Q: The target is a bacterial 3D domain-containing protein, with this sequence: MDIVAALTITMTVFFYAPEAGGINGDLIMADGTEARIGYCSCGPRYPFGTVFELLVDMRPFGMPQTYECRDRGGKIGNYTLDLVIRTGDLKEDLRIAREWGKRRVAVRVWQNWEHYVAGQAERDASPSATEEGGYAPALPHR

The starting minibinder is: DELVFYDEETGLEYYLRRMEESPLSLEIFKRLLENNEDEDEEEGLYQADGKYAAKIGETEDYEIFTVTIGNSFYYVAYDPKDETLYIDYEMIN

Structure prediction before any mutation:
């Protein structure tokens, strides 16, 4: 609550398609919830509920910018994210996962959704007026 | 008794409290570190018997860890000299 957005860190990001495994264990995250787009596996540094905001444009893949960690993996370290892809079409899931491959991505880490929402509300309420008289051209106005 | 930990990687700040009774005992914590099943032995990462830990930093007197057991998550400050744990935790169902 008192903490605004953390620093940006670089992470290695993959997609995984839980339906490709064909077993129920692949479909259930460690917290017991069903795997779905917008969830990820993350390293043990972060509690479940941590939100990762990818700072690369995900629109070309039709995927969200933010992912909530709900799972661990034996090969998922603190600088790795494994994003759920589950569109309901396994062929499409695999196509997206293969096209994305393995990418190094600038990521902003938020403690939870409430923290993320508060940070976005602060930006919307004071886009450039709170920053001294200059507004960085790269910042969105919305 | 409170400890403050600043995570330099993310810029987030954490407050840890010493707990009189805790679902995470010193014995369980030490066993997780000693029985690490991570074959790659990636720096500061530990896993055993479905439990995970990460060493996320240290202060002059304490080693700072996270610990995941099932749906439970703990921030742990461990004083190896006194074998004392300071824990802050949240339960997620």
């Amino acid at each position: 609550m008192d903490i605004v957005a953390a620093l940006t860190i670089t992470m290695t990001v993959f997609f995984y398609a839980p339906e490709a495994g064909g077993i129920n264990g692949d479909l259930i995250m460690a917290d017991g919830t069903e795997a779905r787009i917008g969830y990820c596996s993350c390293g043990p540094r972060y509690p479940f509920g941590t939100v990762f905001e990818l700072l690369v444009d995900m629109r070309p893949f039709g995927m969200p910018q933010t992912y909530e960690c709900r799972d661990r993996g034996g090969k998922i370290g603190n600088y790795t994210l494994d994003l759920v892809i589950r569109t309901g079409d396994l062929k499409e899931d695999l196509r997206i996962a293969r096209e994305w491959g393995k990418r190094r991505v600038a990521v902003r880490v938020w403690q939870n959704w409430e923290h993320y929402v508060a940070g976005q509300a602060e930006r919307d309420a004071s886009p450039s007026a709170t920053e001294e008289g200059g507004y960085a051209p790269a910042l969105p106005h919305r | 008794d409170e400890l403050v930990f600043y995570d330099e990687e993310t810029g987030l700040e954490y407050y840890l409290r010493r707990m009189e009774e805790s679902p995470l005992s010193l014995e369980i914590f030490k066993r997780l570190l000693e029985n690490n099943e991570d074959e790659d032995e990636e720096e500061g990462l530990y896993q055993a018997d479905g439990k995970y830990a990460a060493k996320i930093g240290e202060t002059e007197d304490y080693e700072i860890f996270t610990v995941t057991i099932g749906n439970s998550f703990y921030y742990v400050a461990y004083d190896p000299k006194d074998e004392t744990l300071y824990i802050d935790y949240e339960m997620i169902n």

A: All structures and binding outcomes here are computer predictions, not measurements.

Q: Is predicted binding to the target worse or better with T66F?

A: Much worse. On the binder's fifth strand, T66 hydrogen-bonds to the backbone of target P44 and rests against target R45. With phenylalanine, no reliable complex emerges. The ring cannot make that hydrogen bond and is probably too bulky for the space. The starting design remains the parent, the design that each step builds on and is compared with.

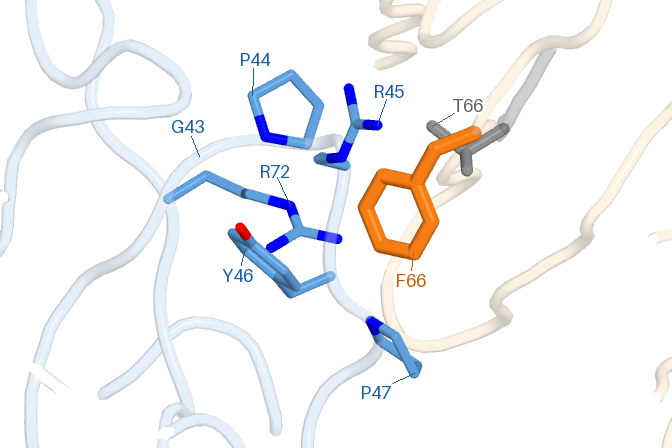
T66F is shown near target P44 and R45, with the old side chain gray, the new one orange and the target's residues blue. Dashes in these pictures mark polar contacts in a single prediction; only those that persist from model to model count as bonds in the text.

Q: How would you characterise the impact of T10Q/G11T/A54V on the modelled bound state?

A: It is greatly destabilised, and the parent stays. Binder T10, in a loop, makes a backbone-to-backbone hydrogen bond with target L7 and touches target Y46. Binder G11 grazes target I3 and L7, while binder A54 sits against target P44. The variant has no dependable pose. All three side chains grow, so crowding is plausible, but the blame cannot be assigned to any one.

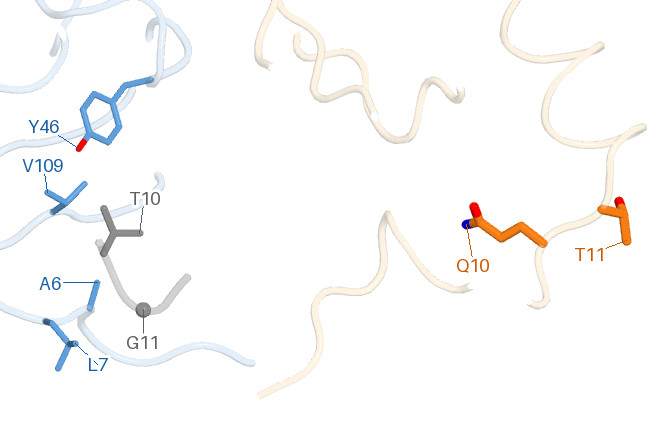
T10Q and G11T are shown near target A6, L7, Y46 and V109.

Q: What does E13D do to predicted binding?

A: It weakens it sharply, so it is dropped. E13, on the binder's second strand, only brushes target I3 and Q111, yet the variant cannot be placed with confidence. Such faint contacts do not explain the loss. Aspartate keeps the charge but suits strands less well than glutamate, which might disturb the binder's own sheet.

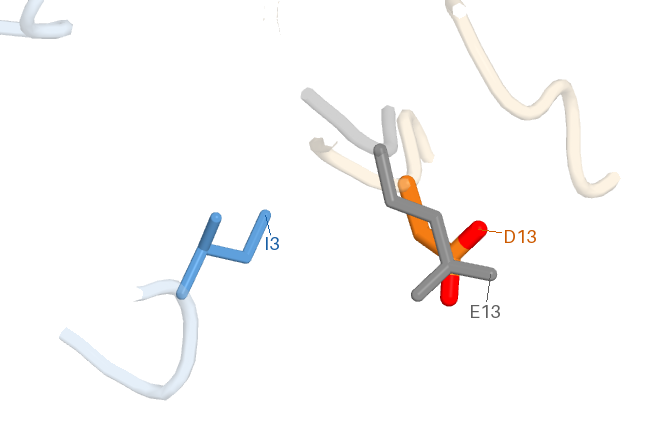
E13D is shown near target I3.

Q: Is the N71K version expected to be a better binder than the parent?

A: Yes, it is predicted to bind better, and it becomes the parent. This binder loop position lies against target D31 both before and after. A positive lysine beside a negative aspartate suggests favorable electrostatics, although the model shows packing and no salt bridge.

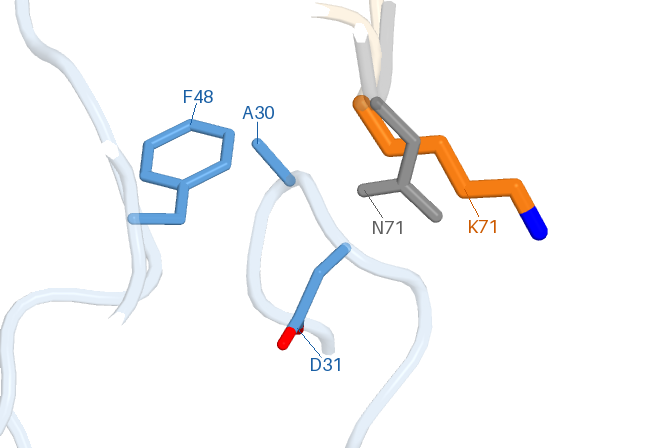
N71K is shown with target A30, D31 and F48.

Q: True or false: E9F/E37Y/L45V makes the binder weaker in the predictions.

A: False, predicted binding becomes stronger, and the pose shifts. Binder E9 touches and hydrogen-bonds to target Y79. In its place, F9 lies against target Y46, V109 and Q111, and the backbones of binder F9 and T10 both hydrogen-bond to that Q111. Binder E37 has no lasting contact, whereas Y37 covers target G74 and K75 and hydrogen-bonds to the backbone of target I76. On the binder's third strand, V45 keeps leucine's contact with target P44 but not with target G77.

Binder L12 also leaves target Q111, and binder Q47 loses its packing and hydrogen bond at target G74. The new aromatic loop contacts plausibly outweigh these losses, though this step cannot divide the credit. All three mutations carry forward.

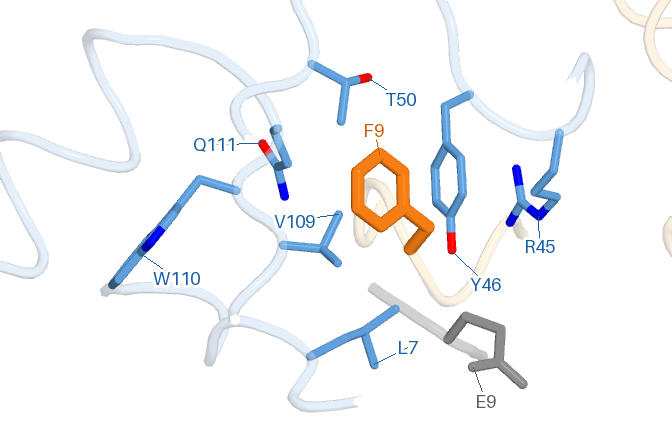
E9F is shown with target Y46, T50, V109 and Q111, with the old binder laid onto the new pose.

Q: Is the D38Y variant predicted to bind better, worse or the same as the parent?

A: Far worse, and it is not kept. Binder D38 is a loop residue with no persistent target contact, so the interface offers no explanation for the lack of a credible pose with tyrosine. The mutation may reshape the loop that presents binder Y37.

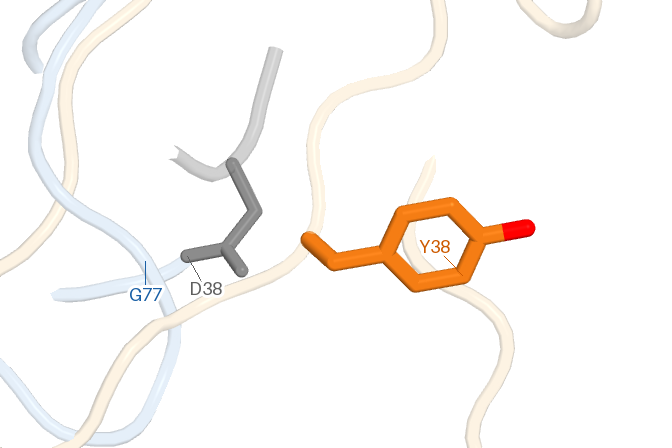
D38Y is shown near target G77.

Q: Is modelled binding worse or better with F9D?

A: Worse, so F9 stays. Aspartate forms a salt bridge with target R45 but gives up the contacts with target Y46, V109 and Q111. The pose moves, bringing binder T66 against target R45 and breaking binder T10's backbone hydrogen bond to target Q111. An ion pair apparently cannot make up for a ring covering this largely nonpolar patch.

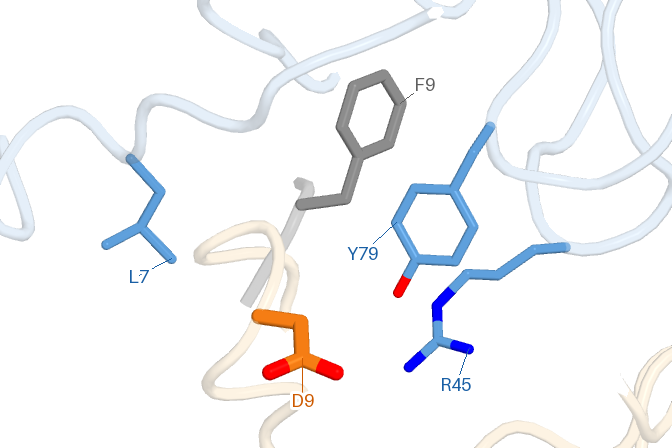
F9D is shown with target L7, R45 and Y79.

Q: How does F9E/Q47E/T66S affect the predicted bound state?

A: It destabilises it, and the parent is retained. Binder E9 touches target R45 and hydrogen-bonds to target Y79, abandoning the ring's patch. Binder L12 regains target Q111, but binder T10 loses its hydrogen bond there. Binder E47 lacks even glutamine's light touch on target G73 and G74, while binder S66 preserves the hydrogen bond to the backbone of target P44. Losing F9 probably contributes, given F9D, but the other mutations may matter too.

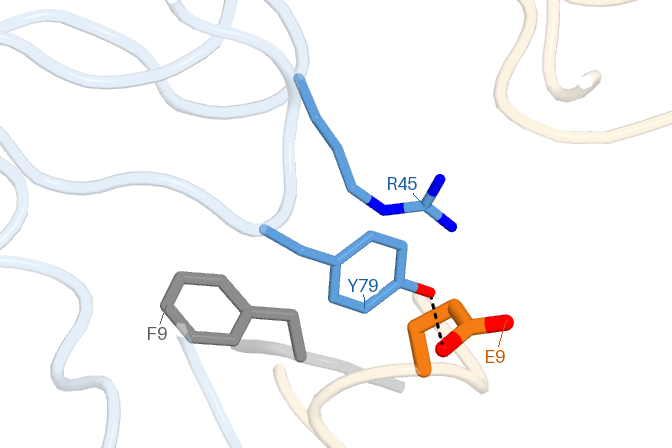
F9E is shown with target R45 and Y79.

Q: What does T84I do to binding in the model?

A: Nothing notable; predicted binding holds steady, and the parent is unchanged. Neither threonine nor isoleucine keeps a target contact from this spot on the binder's seventh strand. Both are beta-branched and comfortable in strands, which may be why the swap is tolerated.

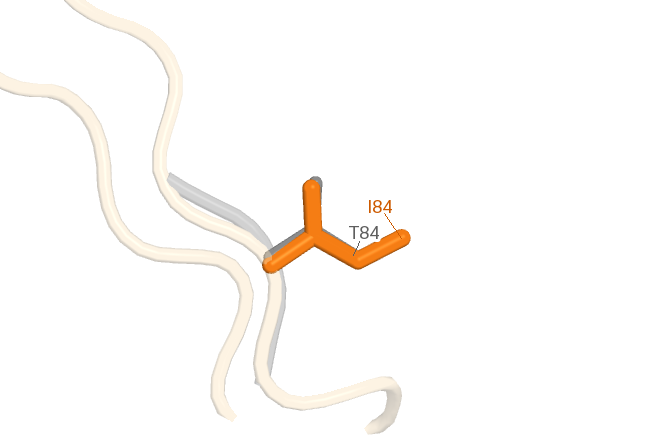
T84I is shown with no target residue close enough to be drawn.

Q: Is the G11L version predicted to be a better binder than the parent?

A: No, it is expected to be much poorer, and it is set aside. Binder G11, at the start of the second strand, skims target Q111, while leucine finds no steady partner. Binder F9 loses its packing on target Q111, and both F9 and T10 lose their backbone hydrogen bonds to it. New contacts from binder Y37 to target G77 and binder Q47 to target G74 do not compensate. Glycine probably permits a backbone shape that positions the preceding loop.

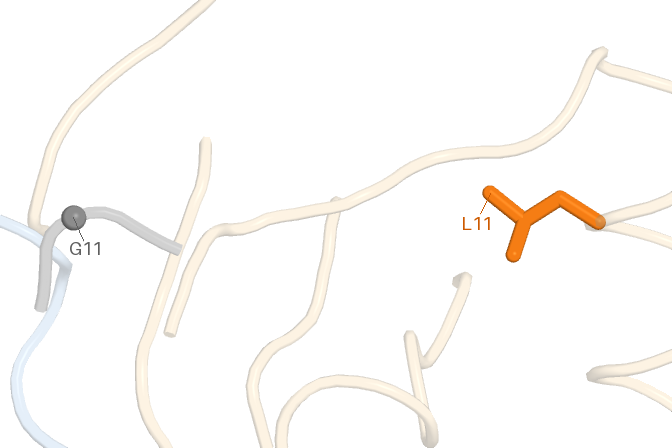
G11L is shown with no target residue close enough to be drawn.

Q: True or false: E43F weakens predicted binding.

A: False; it barely shifts, and E43 stays. In this comparison neither side chain engages the target consistently from this binder loop. Binder F73 picks up a contact with target R45, to no clear benefit. An added ring seems to offer little without a surface to lie on.

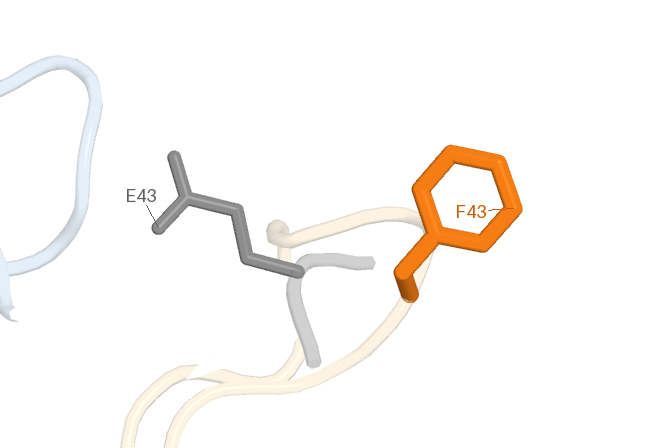
E43F is shown with no target residue near enough to appear.

Q: Is G11D/V45W/F73Q better, worse or the same as the parent for computed binding?

A: Far worse, with no trustworthy pose, so none of it carries forward. It replaces binder G11, already sensitive to leucine, and puts a large tryptophan where binder V45 meets target P44. It also removes the ring of binder F73, which rests on target Y46 and P47 from the sixth strand. Any of these could be responsible.

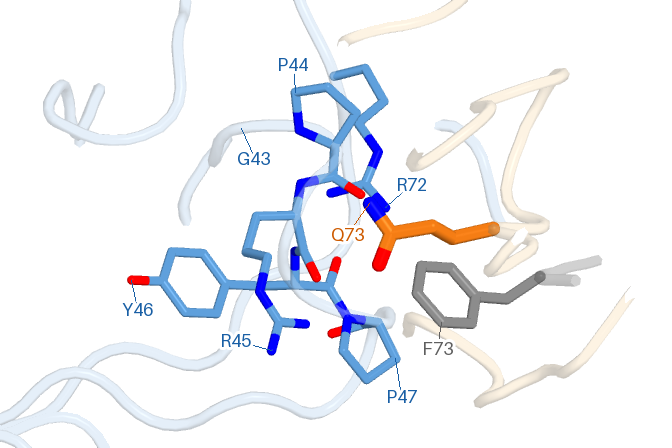
F73Q is shown near target P44, R45, Y46 and P47.

Q: Is predicted binding worse or better with Y52H?

A: Neither; it is about the same, so the parent keeps Y52. This residue on the binder's fourth strand lies against target R72. Histidine holds that contact and adds target P44, while binder E42 reaches target G77. Either flat ring seems able to sit against the arginine, and the extra contacts bring no evident gain.

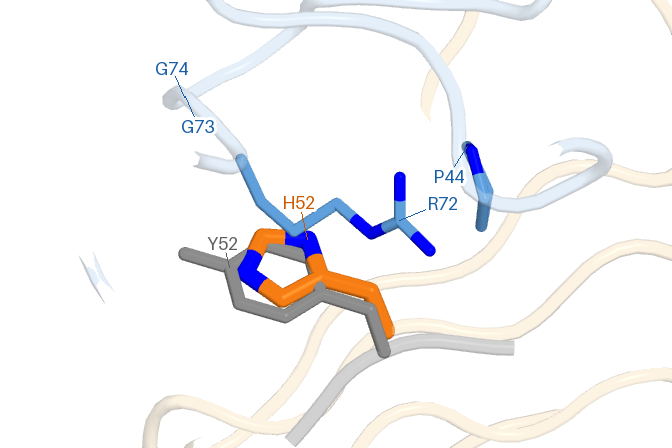
Y52H is shown with target P44, R72, G73 and G74.

Q: What is the impact of Y37N/E43K/K71Y on the modelled bound state?

A: It is destabilised, and the parent stands. Binder N37 only grazes target G74 and K75, losing tyrosine's packing and its hydrogen bond to the backbone of target I76, though binder Q47 settles against target G74. Binder K43 makes no stable contact. Binder Y71 still touches target D31, but without a positive charge. The lost ring and the lost charge are both reasonable suspects.

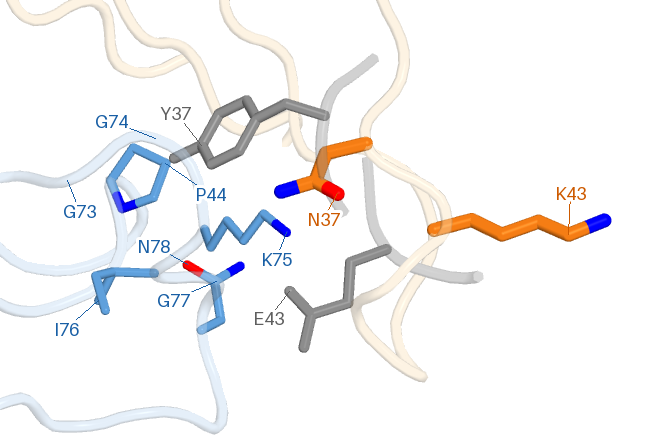
Y37N and E43K are shown near target G74, K75, I76, G77 and N78.

Q: What does G44K do to predicted binding?

A: It strengthens it, and this variant becomes the parent. Neither glycine nor lysine holds a target contact from this binder loop position. Elsewhere, binder F9 gains target P47, while binder T68 stops packing against target R72. The contacts leave the gain largely unexplained, though replacing a flexible glycine may steady the loop.

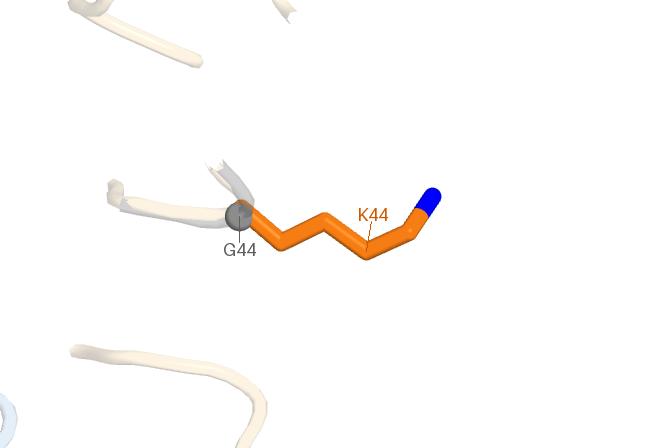
G44K is shown with no target residue close enough to be drawn.

Q: Is the F9N version expected to bind better than the parent?

A: No, it is a poorer binder in the predictions, so F9 remains. The ring now spans target Y46, P47, T50, V109 and Q111, and its backbone hydrogen-bonds to that Q111. Asparagine merely brushes target R45, and added packing of binder T66 on target R45 and binder T68 on target R72 falls short. Since neutral asparagine loses ground as aspartate does, the missing ring seems a likelier cause than charge.

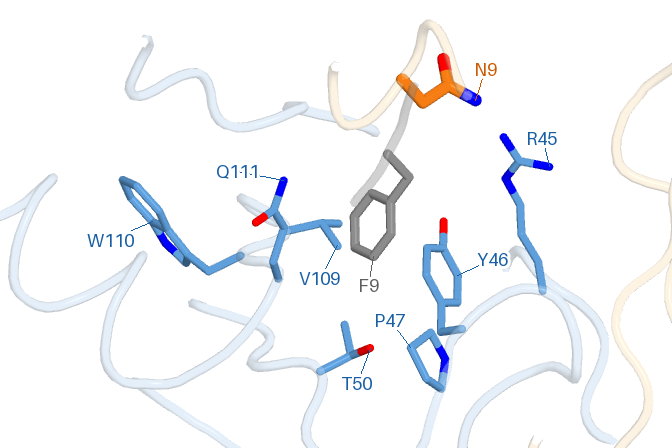
F9N is shown with target R45, Y46, P47, T50, V109 and Q111.

Q: True or false: E43T/A54Y/Y75E makes the binder weaker in the model.

A: True, predicted binding is much weaker, with no convincing pose, and the parent is kept. In the current parent, binder E43 does reach the target, lying along its G77, N78 and Y79 and hydrogen-bonding to the N78 backbone. Binder A54 fits against target P44 and R45, and binder Y75 lightly touches that R45. Threonine may be too short, tyrosine too large or the new glutamate disruptive; this step cannot separate them.

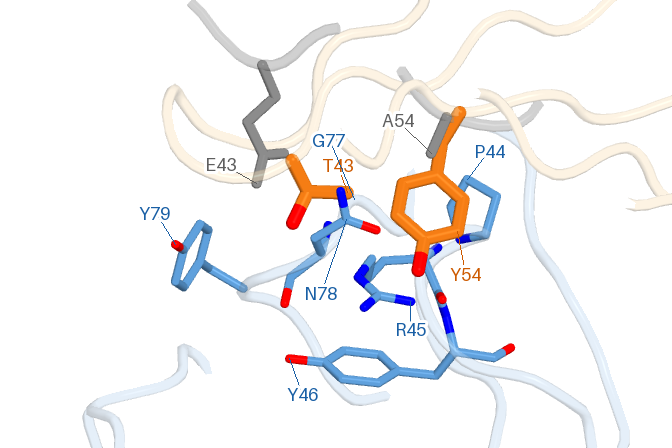
E43T and A54Y are shown near target P44, R45, G77, N78 and Y79.

Q: Is A53R predicted to bind better, worse or the same as the parent?

A: Far worse, and it is discarded. Binder A53, on the fourth strand, hardly touches target P44, so lost contact does not explain why no reliable complex forms. A long, charged arginine may disrupt the binder's own packing beside its contact residues Y52 and A54.

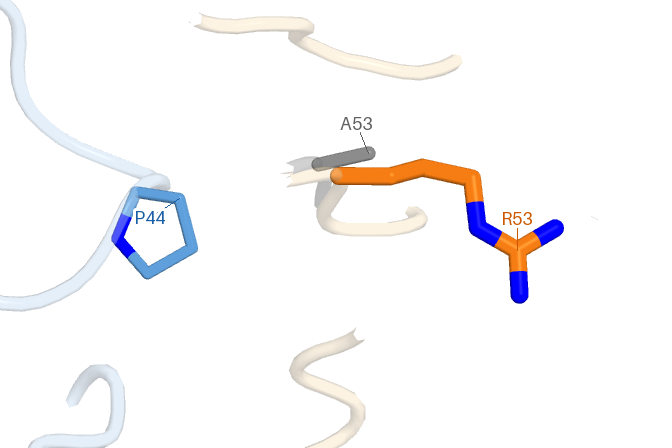
A53R is shown near target P44.

Q: Which design is best overall?

A: The one carrying E9F/E37Y/G44K/L45V/N71K, which has a confidently modelled interface and is predicted to bind far better than the start. Its sequence is: DELVFYDEFTGLEYYLRRMEESPLSLEIFKRLLENNYDEDEEEKVYQADGKYAAKIGETEDYEIFTVTIGKSFYYVAYDPKDETLYIDYEMIN

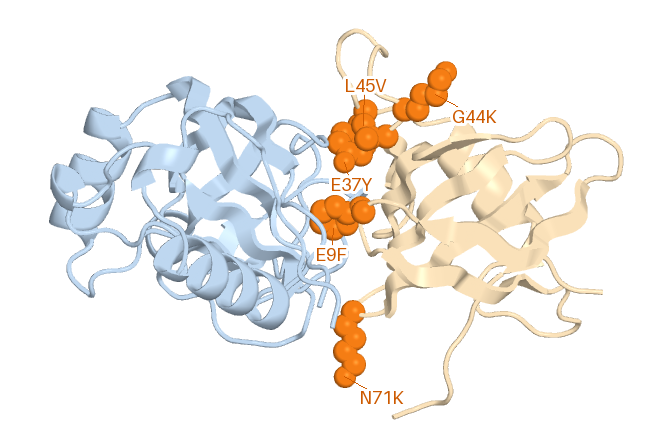
The whole final complex is shown with the target pale blue, the binder pale orange and the side chains that differ from the start as orange spheres.

Q: What does this target want from a binder?

A: The predictions favor a compact strand surface against the target loop from P44 to F48. Binder V45, A54 and I56 supply modest nonpolar side chains, binder T66 offers a hydroxyl to the backbone of target P44, and binder F73 covers target Y46 and P47. Binder D7 forms a salt bridge with target R45. Target R72 takes a ring at binder position 52, tyrosine or histidine, and a hydrogen bond from binder T68, which also touches target F48.

Around that centre, the best-supported preference is for phenylalanine at binder position 9, on the patch around target Y46 and V109, with the binder backbone at 9 and 10 bonded to target Q111. The predictions also favor lysine at binder 71 beside target D31 and, probably indirectly, lysine at binder 44. Binder Y37 and E43 line the target loop from G74 to Y79, though their individual worth is less certain.

They disfavor small polar or acidic residues at binder position 9, replacing binder G11, a bulky ring at binder 66 and possibly anything larger than alanine at binder 54. Binder E13, D38 and A53 also call for caution: they have little or no target contact, yet the single mutation tried at each sharply weakens predicted binding.